# A nanobody interface with a PqqD family chaperone

## The site

The binding site poses a problem of mixed chemistry. It offers a strand whose backbone needs hydrogen-bond partners, a hydrophobic surface between helices, and acidic side chains that are costly to shield from water. A binder has to accommodate all three within a small area.

The target is a PqqD family peptide modification chaperone from Actinomycetota, possibly a single domain of the protein, and the binder is a 122-residue nanobody. All structures and binding effects described here are computational predictions, with no experimental measurement behind them.

Target sequence: MTISADTVVGRADVVWRRTFDRVLVRVPGEGVVVELAGTAVALWDRVEQPCRFDDLCAELAGRHGADLGTVTADVAAAVGELTAGGVLDGG

Starting nanobody: QVQLQESGGGLVQAGGSLRLSCAASGRTFSIDTMGWFRQAPGKEREFVAAVYWGNGDTYNADSVKGRFTISRDNAKNTVSLQMNSLKPEDTAVYYCAAEDRRGEFFMYILYWGQGTQVTVSS

Computed backbone of the complex, before any changes:
Amino acid sequence: MTISADTVVGRADVVWRRTFDRVLVRVPGEGVVVELAGTAVALWDRVEQPCRFDDLCAELAGRHGADLGTVTADVAAAVGELTAGGVLDGG
Amino acid sequence: QVQLQESGGGLVQAGGSLRLSCAASGRTFSIDTMGWFRQAPGKEREFVAAVYWGNGDTYNADSVKGRFTISRDNAKNTVSLQMNSLKPEDTAVYYCAAEDRRGEFFMYILYWGQGTQVTVSS
């Protein structure tokens, strides 16, 4: 899946539970539970409202004081994986 | 979509052996670590054993050292847990887990199987 700067990223219609430092997600029809931790939780929190990919990366980089190029690469990989798994919606 | 297919659980007498297997299939993701956790009734889920996919290093909880051996098959994205000298206290639901970790931004995505019951009778 190719993600462009203007791809809108949001949460899919899933069952989820948030603790202090983790999110547990169950995608209907799937046999696995997905657990998000570390900065993946910040990603999940930010897309409570749909967000452009470039804005998502910029906000996460700014919040964590991290290099935008590094953040963009890692967020692209995470969004690709989570969209393919039905945890997020892309586009 | 990612799937973790667990097998090998069951009922066994104390002193016996079982071999658990877990295959990751569907979408291929970049596995960093695969392993096993267990949860007995009324207890928190606890770590049992894991293997790092890159260098093959393995780690076991102290409670299972010398009795359980974890191994991997990179070509099949499969991890196995050989459980010998089983004790009643090993009775639990055993969960396969696979971690997809990438980059330096510390984004962690962990996948959990449905679990397989292991029951050790005295």

Residues are numbered sequentially along each chain, without an antibody numbering scheme. In the starting model, the binder's CDR3 and adjoining framework pair with the target strand, as Tyr108, Leu110 and Trp112 form backbone hydrogen bonds to target Ala37, Glu35 and Val33. Binder Phe105, Met107 and Ile109 lie against the hydrophobic surface, while Arg27 in CDR1 forms a salt bridge with target Glu81.

Every mutation is in the binder. Each variant is built on and compared with the best design so far, called the template.

## CDR3 and the flanking CDR1 contact

The Y108K variant is less likely to bind, by the model. Lysine keeps the backbone hydrogen bond and the packing at target Ala37, but loses the tyrosine's contact with Gly38. A flat ring can lie over the backbone exposed by a glycine, and a flexible chain probably covers it less well.

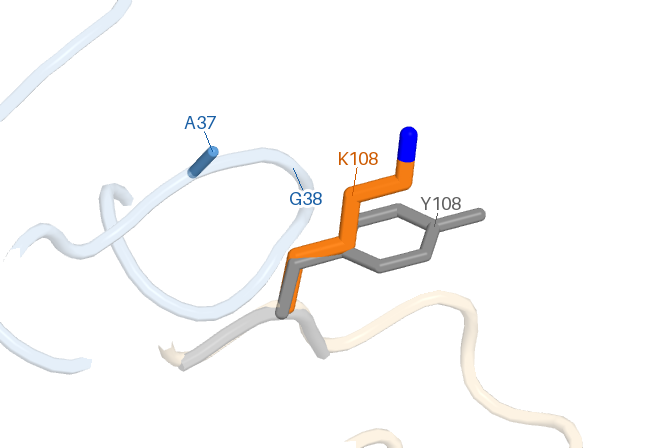
Y108K beside target Ala37 and Gly38, with the old side chain in gray, the new one in orange and target residues in blue. Each close-up shows one of several predicted models, with close polar atoms joined by dashes; a bond that most other predictions lack is treated as absent in the text.

Y111R is expected to reduce affinity sharply. Binder Tyr111 rests on target Val34 and hydrogen-bonds to Glu81, whereas the arginine variant yields no reliable complex. Although arginine could in principle pair with the glutamate, its charge may be a poor substitute for a ring against the valine.

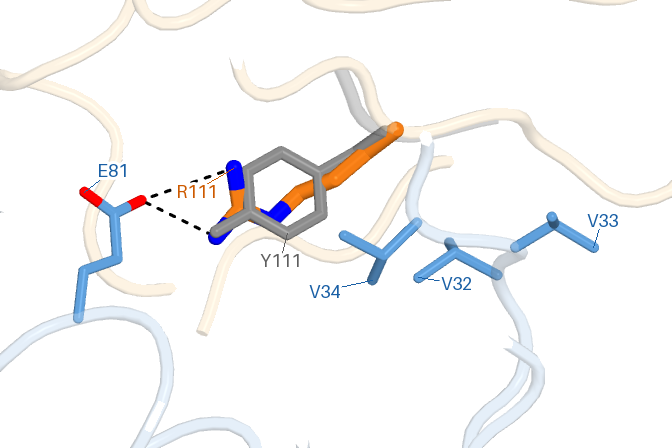
Y111R with target Val32, Val33, Val34 and Glu81.

Together, R27K and M107Y make binding far less likely, by the model. In the template, Arg27 meets target Glu81 and Ala84, and Met107 fits among Thr39, Ala40, Leu43, Val75 and Ala78. The variant cannot be placed with confidence. A rigid tyrosine may be too bulky for the methionine's space, but the shorter reach of lysine could also contribute.

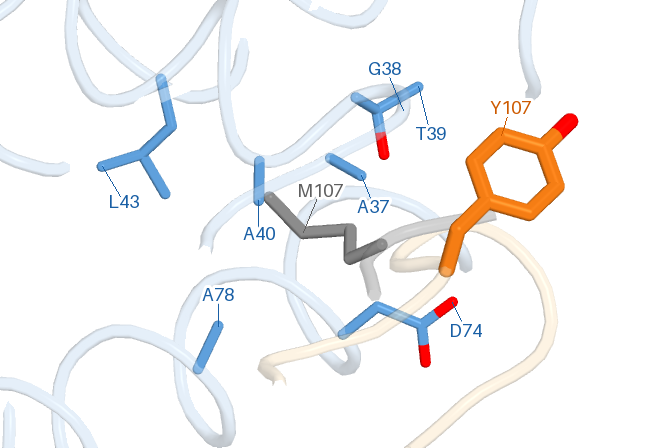
M107Y among target residues including Thr39, Ala40, Leu43 and Ala78.

A large loss of affinity is also predicted for M107L with I109P. Binder Ile109 normally packs against target Leu36, Ala78 and Leu82, and this variant has no dependable binding arrangement. Proline restricts the backbone and could distort the strand pairing on either side, though its effect is not separated from that of the leucine.

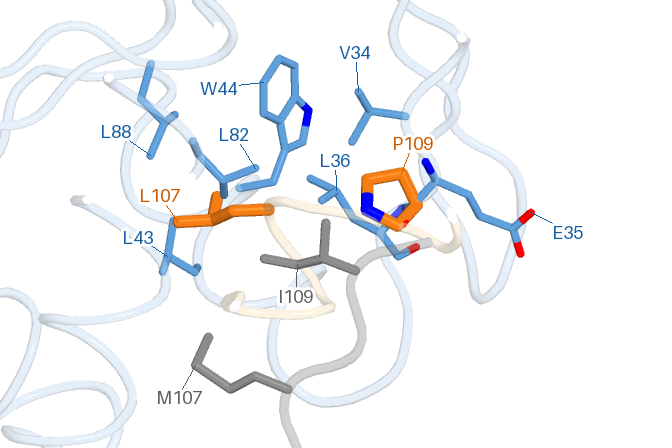
M107L and I109P laid onto the earlier design's pose, near target Leu36, Leu43 and Leu82.

F106I is expected to reduce affinity. Binder Phe106 engages target Thr39 through backbone hydrogen bonds, while isoleucine only grazes Thr39 and Asp74. Binder Met107 also loses target Val75, and Tyr108 loses Gly38. Branching close to the backbone may disfavor the local loop shape and so displace the neighbors.

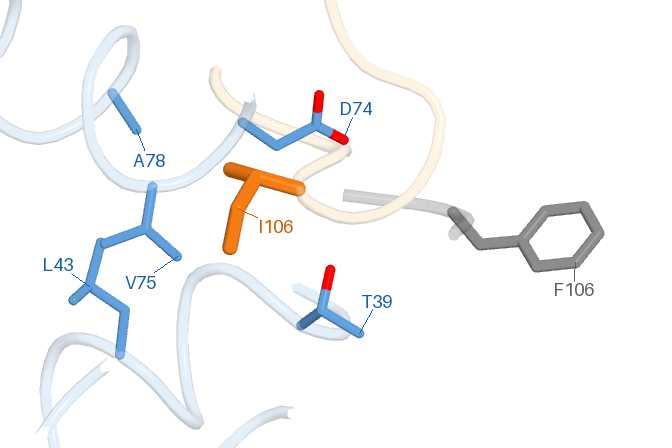
F106I, with the old binder laid onto the new pose, near target Thr39, Asp74 and Val75.

The variant carrying R102H and Y111N is much less likely to bind, by the model, and its position on the target is uncertain. Arg102 makes only marginal contact with target Asp74 and Ala77, so suspicion falls on the loss of the Tyr111 ring from Val34. That reading agrees with Y111R, although the pair does not prove it.

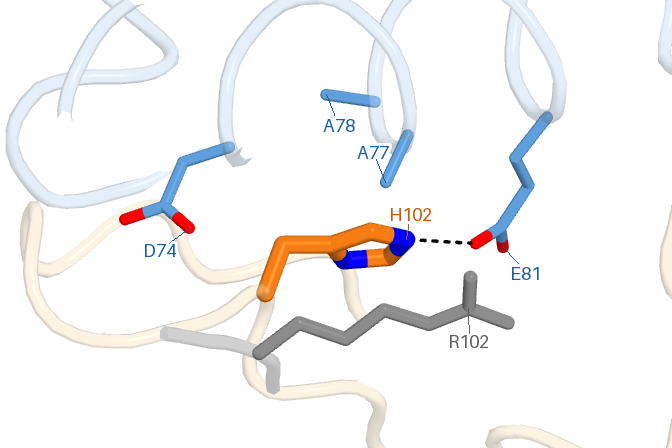
R102H near target Asp74, Ala77, Ala78 and Glu81.

Combining R27E with F29H in CDR1 is expected to reduce affinity greatly. No trustworthy complex emerges. Glutamate replaces the salt-bridge partner of target Glu81 with a like charge, which plausibly repels it. Binder Phe29 hardly reaches Glu81, but its replacement could disturb CDR1 itself.

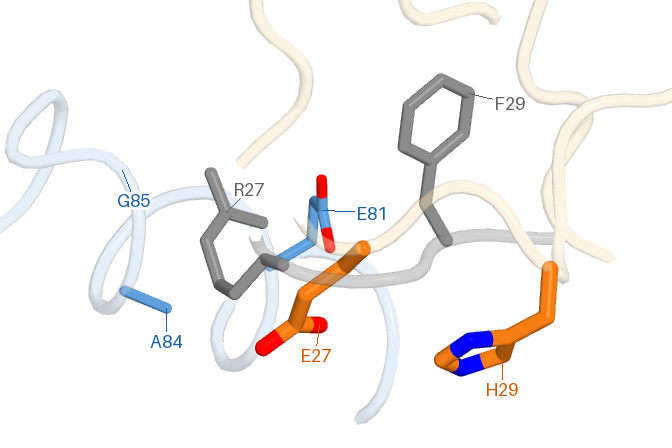
R27E and F29H near target Glu81, Ala84 and Gly85.

## The CDR3 tip and the helices

F106K is expected to enhance affinity, and it enters the template. Lysine preserves the backbone hydrogen bonds to target Thr39 and adds no side-chain contact, so the contacts do not explain the gain. Unlike isoleucine, it is unbranched near the backbone, and its charge may suit an exposed position beside an acidic target.

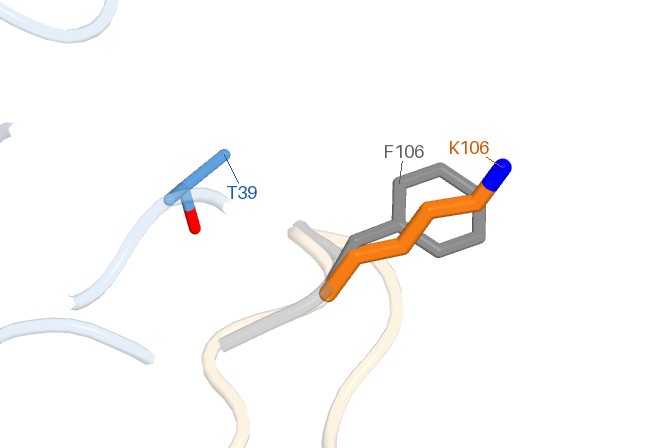
F106K beside target Thr39.

On this new template, M107L alone makes binding less likely, by the model. Leucine retains the backbone hydrogen bond to target Thr39 and still touches Ala40, Asp74 and Val75, but no longer packs against Thr39, Leu43 or Ala78. The longer, more flexible methionine appears to fit this recess better.

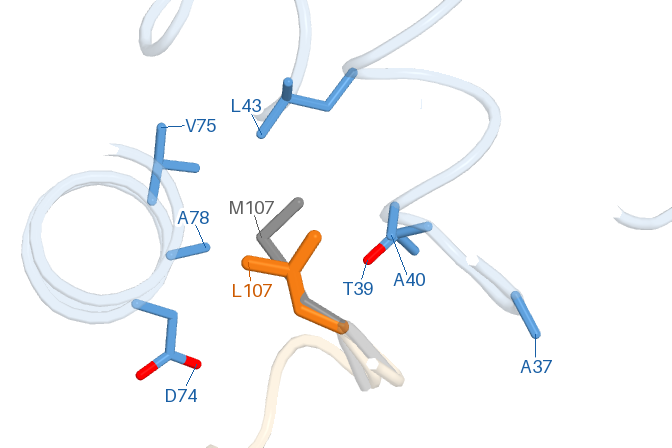
M107L among target Thr39, Ala40, Leu43, Asp74, Val75 and Ala78.

With G103Y the nanobody is more likely to bind, by the model, and the tyrosine is carried forward. Glycine scarcely contacts target Asp74, whereas the ring spreads over Asp74, Ala77 and Ala78. Binder Arg101 also reaches Ala77, although Met107 loses Leu43. The small alanines leave a shallow helical face, and covering it may account for the gain.

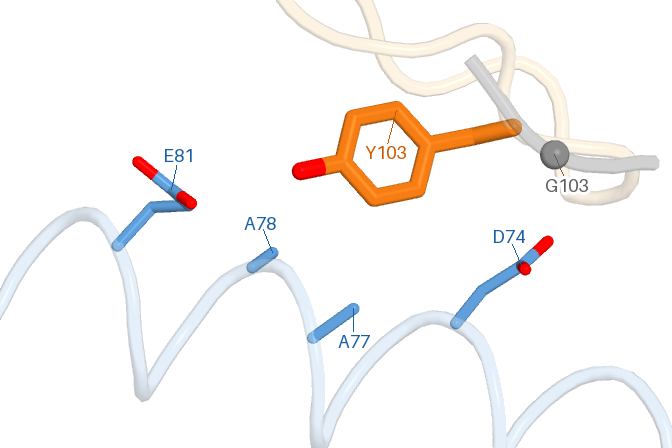
G103Y against target Asp74, Ala77, Ala78 and Glu81.

## The paired strand and the surroundings of target Glu81

Y108D is expected to cause a steep fall in affinity. Like lysine, aspartate holds on to target Ala37 but loses Gly38. In addition, binder Arg27 loses a hydrogen bond to the backbone of target Ala84, and Arg101 leaves Ala77. Both replacements point to the value of the ring, and a negative charge near an acidic surface may add a further penalty.

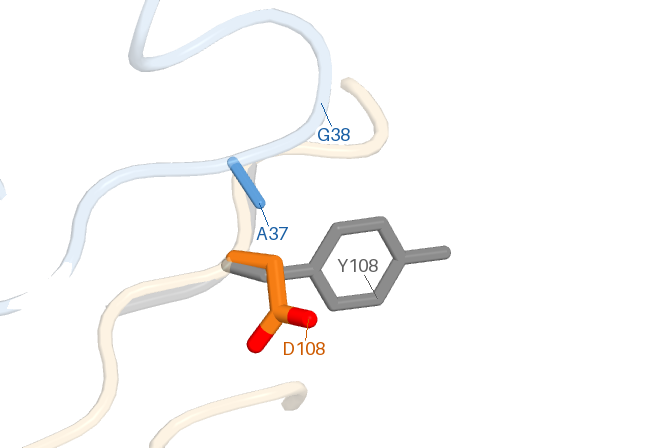
Y108D beside target Ala37 and Gly38.

L110T leaves predicted affinity essentially unchanged and is not adopted. The backbone hydrogen bond to target Glu35 persists. Binder Gln1 gains a hydrogen bond to target Glu30, while the Arg27 bond to Ala84, the Arg101 contact with Ala77 and the Ile109 contact with Ala78 disappear. Position 110 seems to act mainly through its backbone.

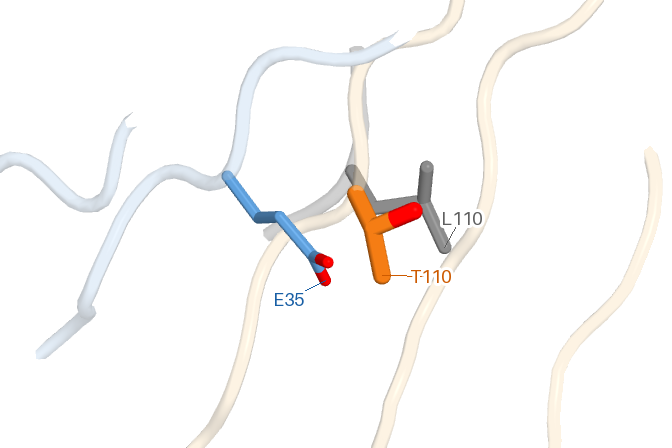
L110T beside target Glu35.

The L110N variant is less likely to bind, by the model. Asparagine keeps the backbone pairing and even adds a hydrogen bond to target Glu35. The Arg27 and Arg101 contacts with Ala84 and Ala77 are lost, but threonine loses them too without penalty. Asparagine's low preference for strands is a more plausible cause, and an exposed hydrogen bond may offer little compensation.

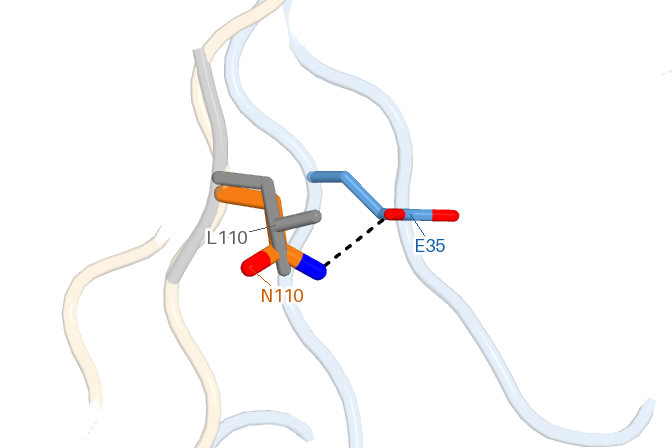
L110N beside target Glu35.

Pairing L110V with Y111F has no appreciable effect on expected affinity, so the template stands. Valine maintains the backbone bond to target Glu35. Phenylalanine stays on Val34 but loses the contact that tyrosine makes with Val32 in this template, and binder Arg27 loses its bond to Ala84. In this context, the ring at position 111 appears to matter more than the hydroxyl.

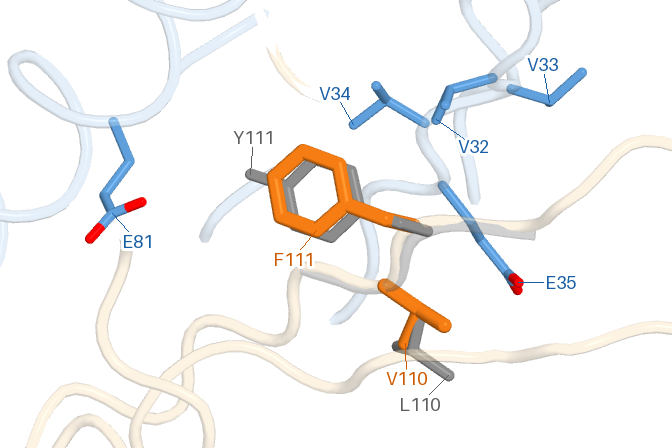
L110V and Y111F with target Val32, Val34, Glu35 and Glu81.

A variant with Y103V and L110K is about as likely to bind as the template, by the model, and is set aside. Lysine preserves the pairing with target Glu35, while valine finds no lasting contact. Binder Arg102 takes up Asp74 and Ala77, and Met107 regains Leu43, but Arg101 leaves Ala77 and Arg27 loses its bonds to Glu81 and Ala84. The rearrangement may offset the missing tyrosine, as may the new positive charge near Glu35.

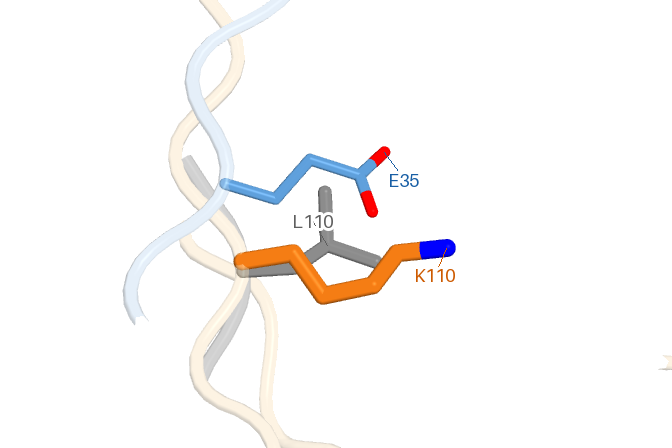
L110K beside target Glu35.

D100T together with L110I is expected to enhance affinity, and both mutations are retained. Binder Asp100 holds a negative charge close to target Glu81, whereas threonine hydrogen-bonds to that residue and packs against it. Isoleucine adds packing on Glu35 to the existing backbone bond. Binder Met107 recovers Leu43 but gives up packing on Thr39 and Ala78, and the Arg27 salt bridge is lost. Relief of repulsion and a strand-favoring side chain are both plausible causes, and neither mutation is tested alone.

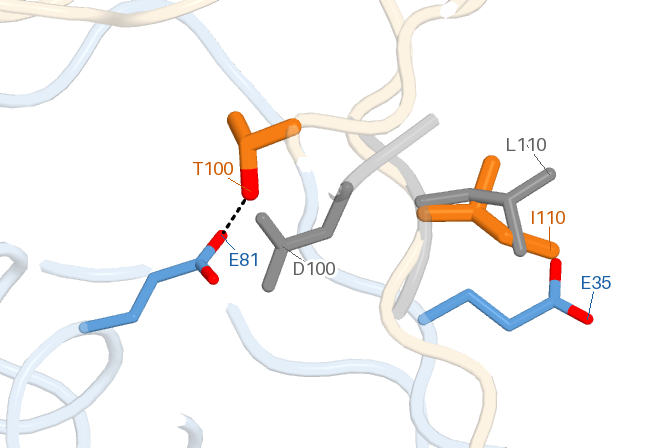
D100T and L110I with target Glu81 and Glu35.

## The resulting complex

The best design carries D100T, G103Y, F106K and L110I. By the model it is far more likely to bind than the starting nanobody, and its interface is predicted with confidence.

Final nanobody: QVQLQESGGGLVQAGGSLRLSCAASGRTFSIDTMGWFRQAPGKEREFVAAVYWGNGDTYNADSVKGRFTISRDNAKNTVSLQMNSLKPEDTAVYYCAAETRRYEFKMYIIYWGQGTQVTVSS

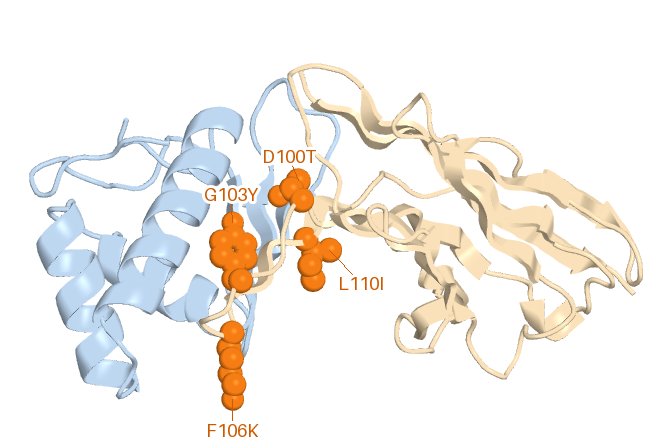
The whole final complex, with the target in pale blue, the binder in pale orange and the side chains that differ from the start as orange spheres.

## What the target asks of a binder

The predictions favor an intact backbone pairing between binder positions 106, 108, 110 and 112 and target Thr39, Ala37, Glu35 and Val33. Along it, they favor lysine at 106, tyrosine over target Gly38 at 108, and an aromatic ring against target Val34 at 111. Position 110 accepts several side chains, with isoleucine in the best design.

Toward the helices, the favored design presents hydrophobic groups: methionine at 107, tyrosine at 103, and Phe105 and Ile109, the first never varied and the second never varied alone. Target Glu81 is met by neutral hydrogen-bond partners at binder positions 100, 103 and 111. Binder Arg27 stays against target Ala84, though its salt bridge appears dispensable.

The predictions disfavor isoleucine at 106, leucine at 107, lysine or aspartate at 108, asparagine at 110 and arginine at 111. Paired mutations suggest, less firmly, avoiding a bulky ring at 107, proline at 109, asparagine at 111, and acidic side chains at 27 or 100, where they would face target Glu81.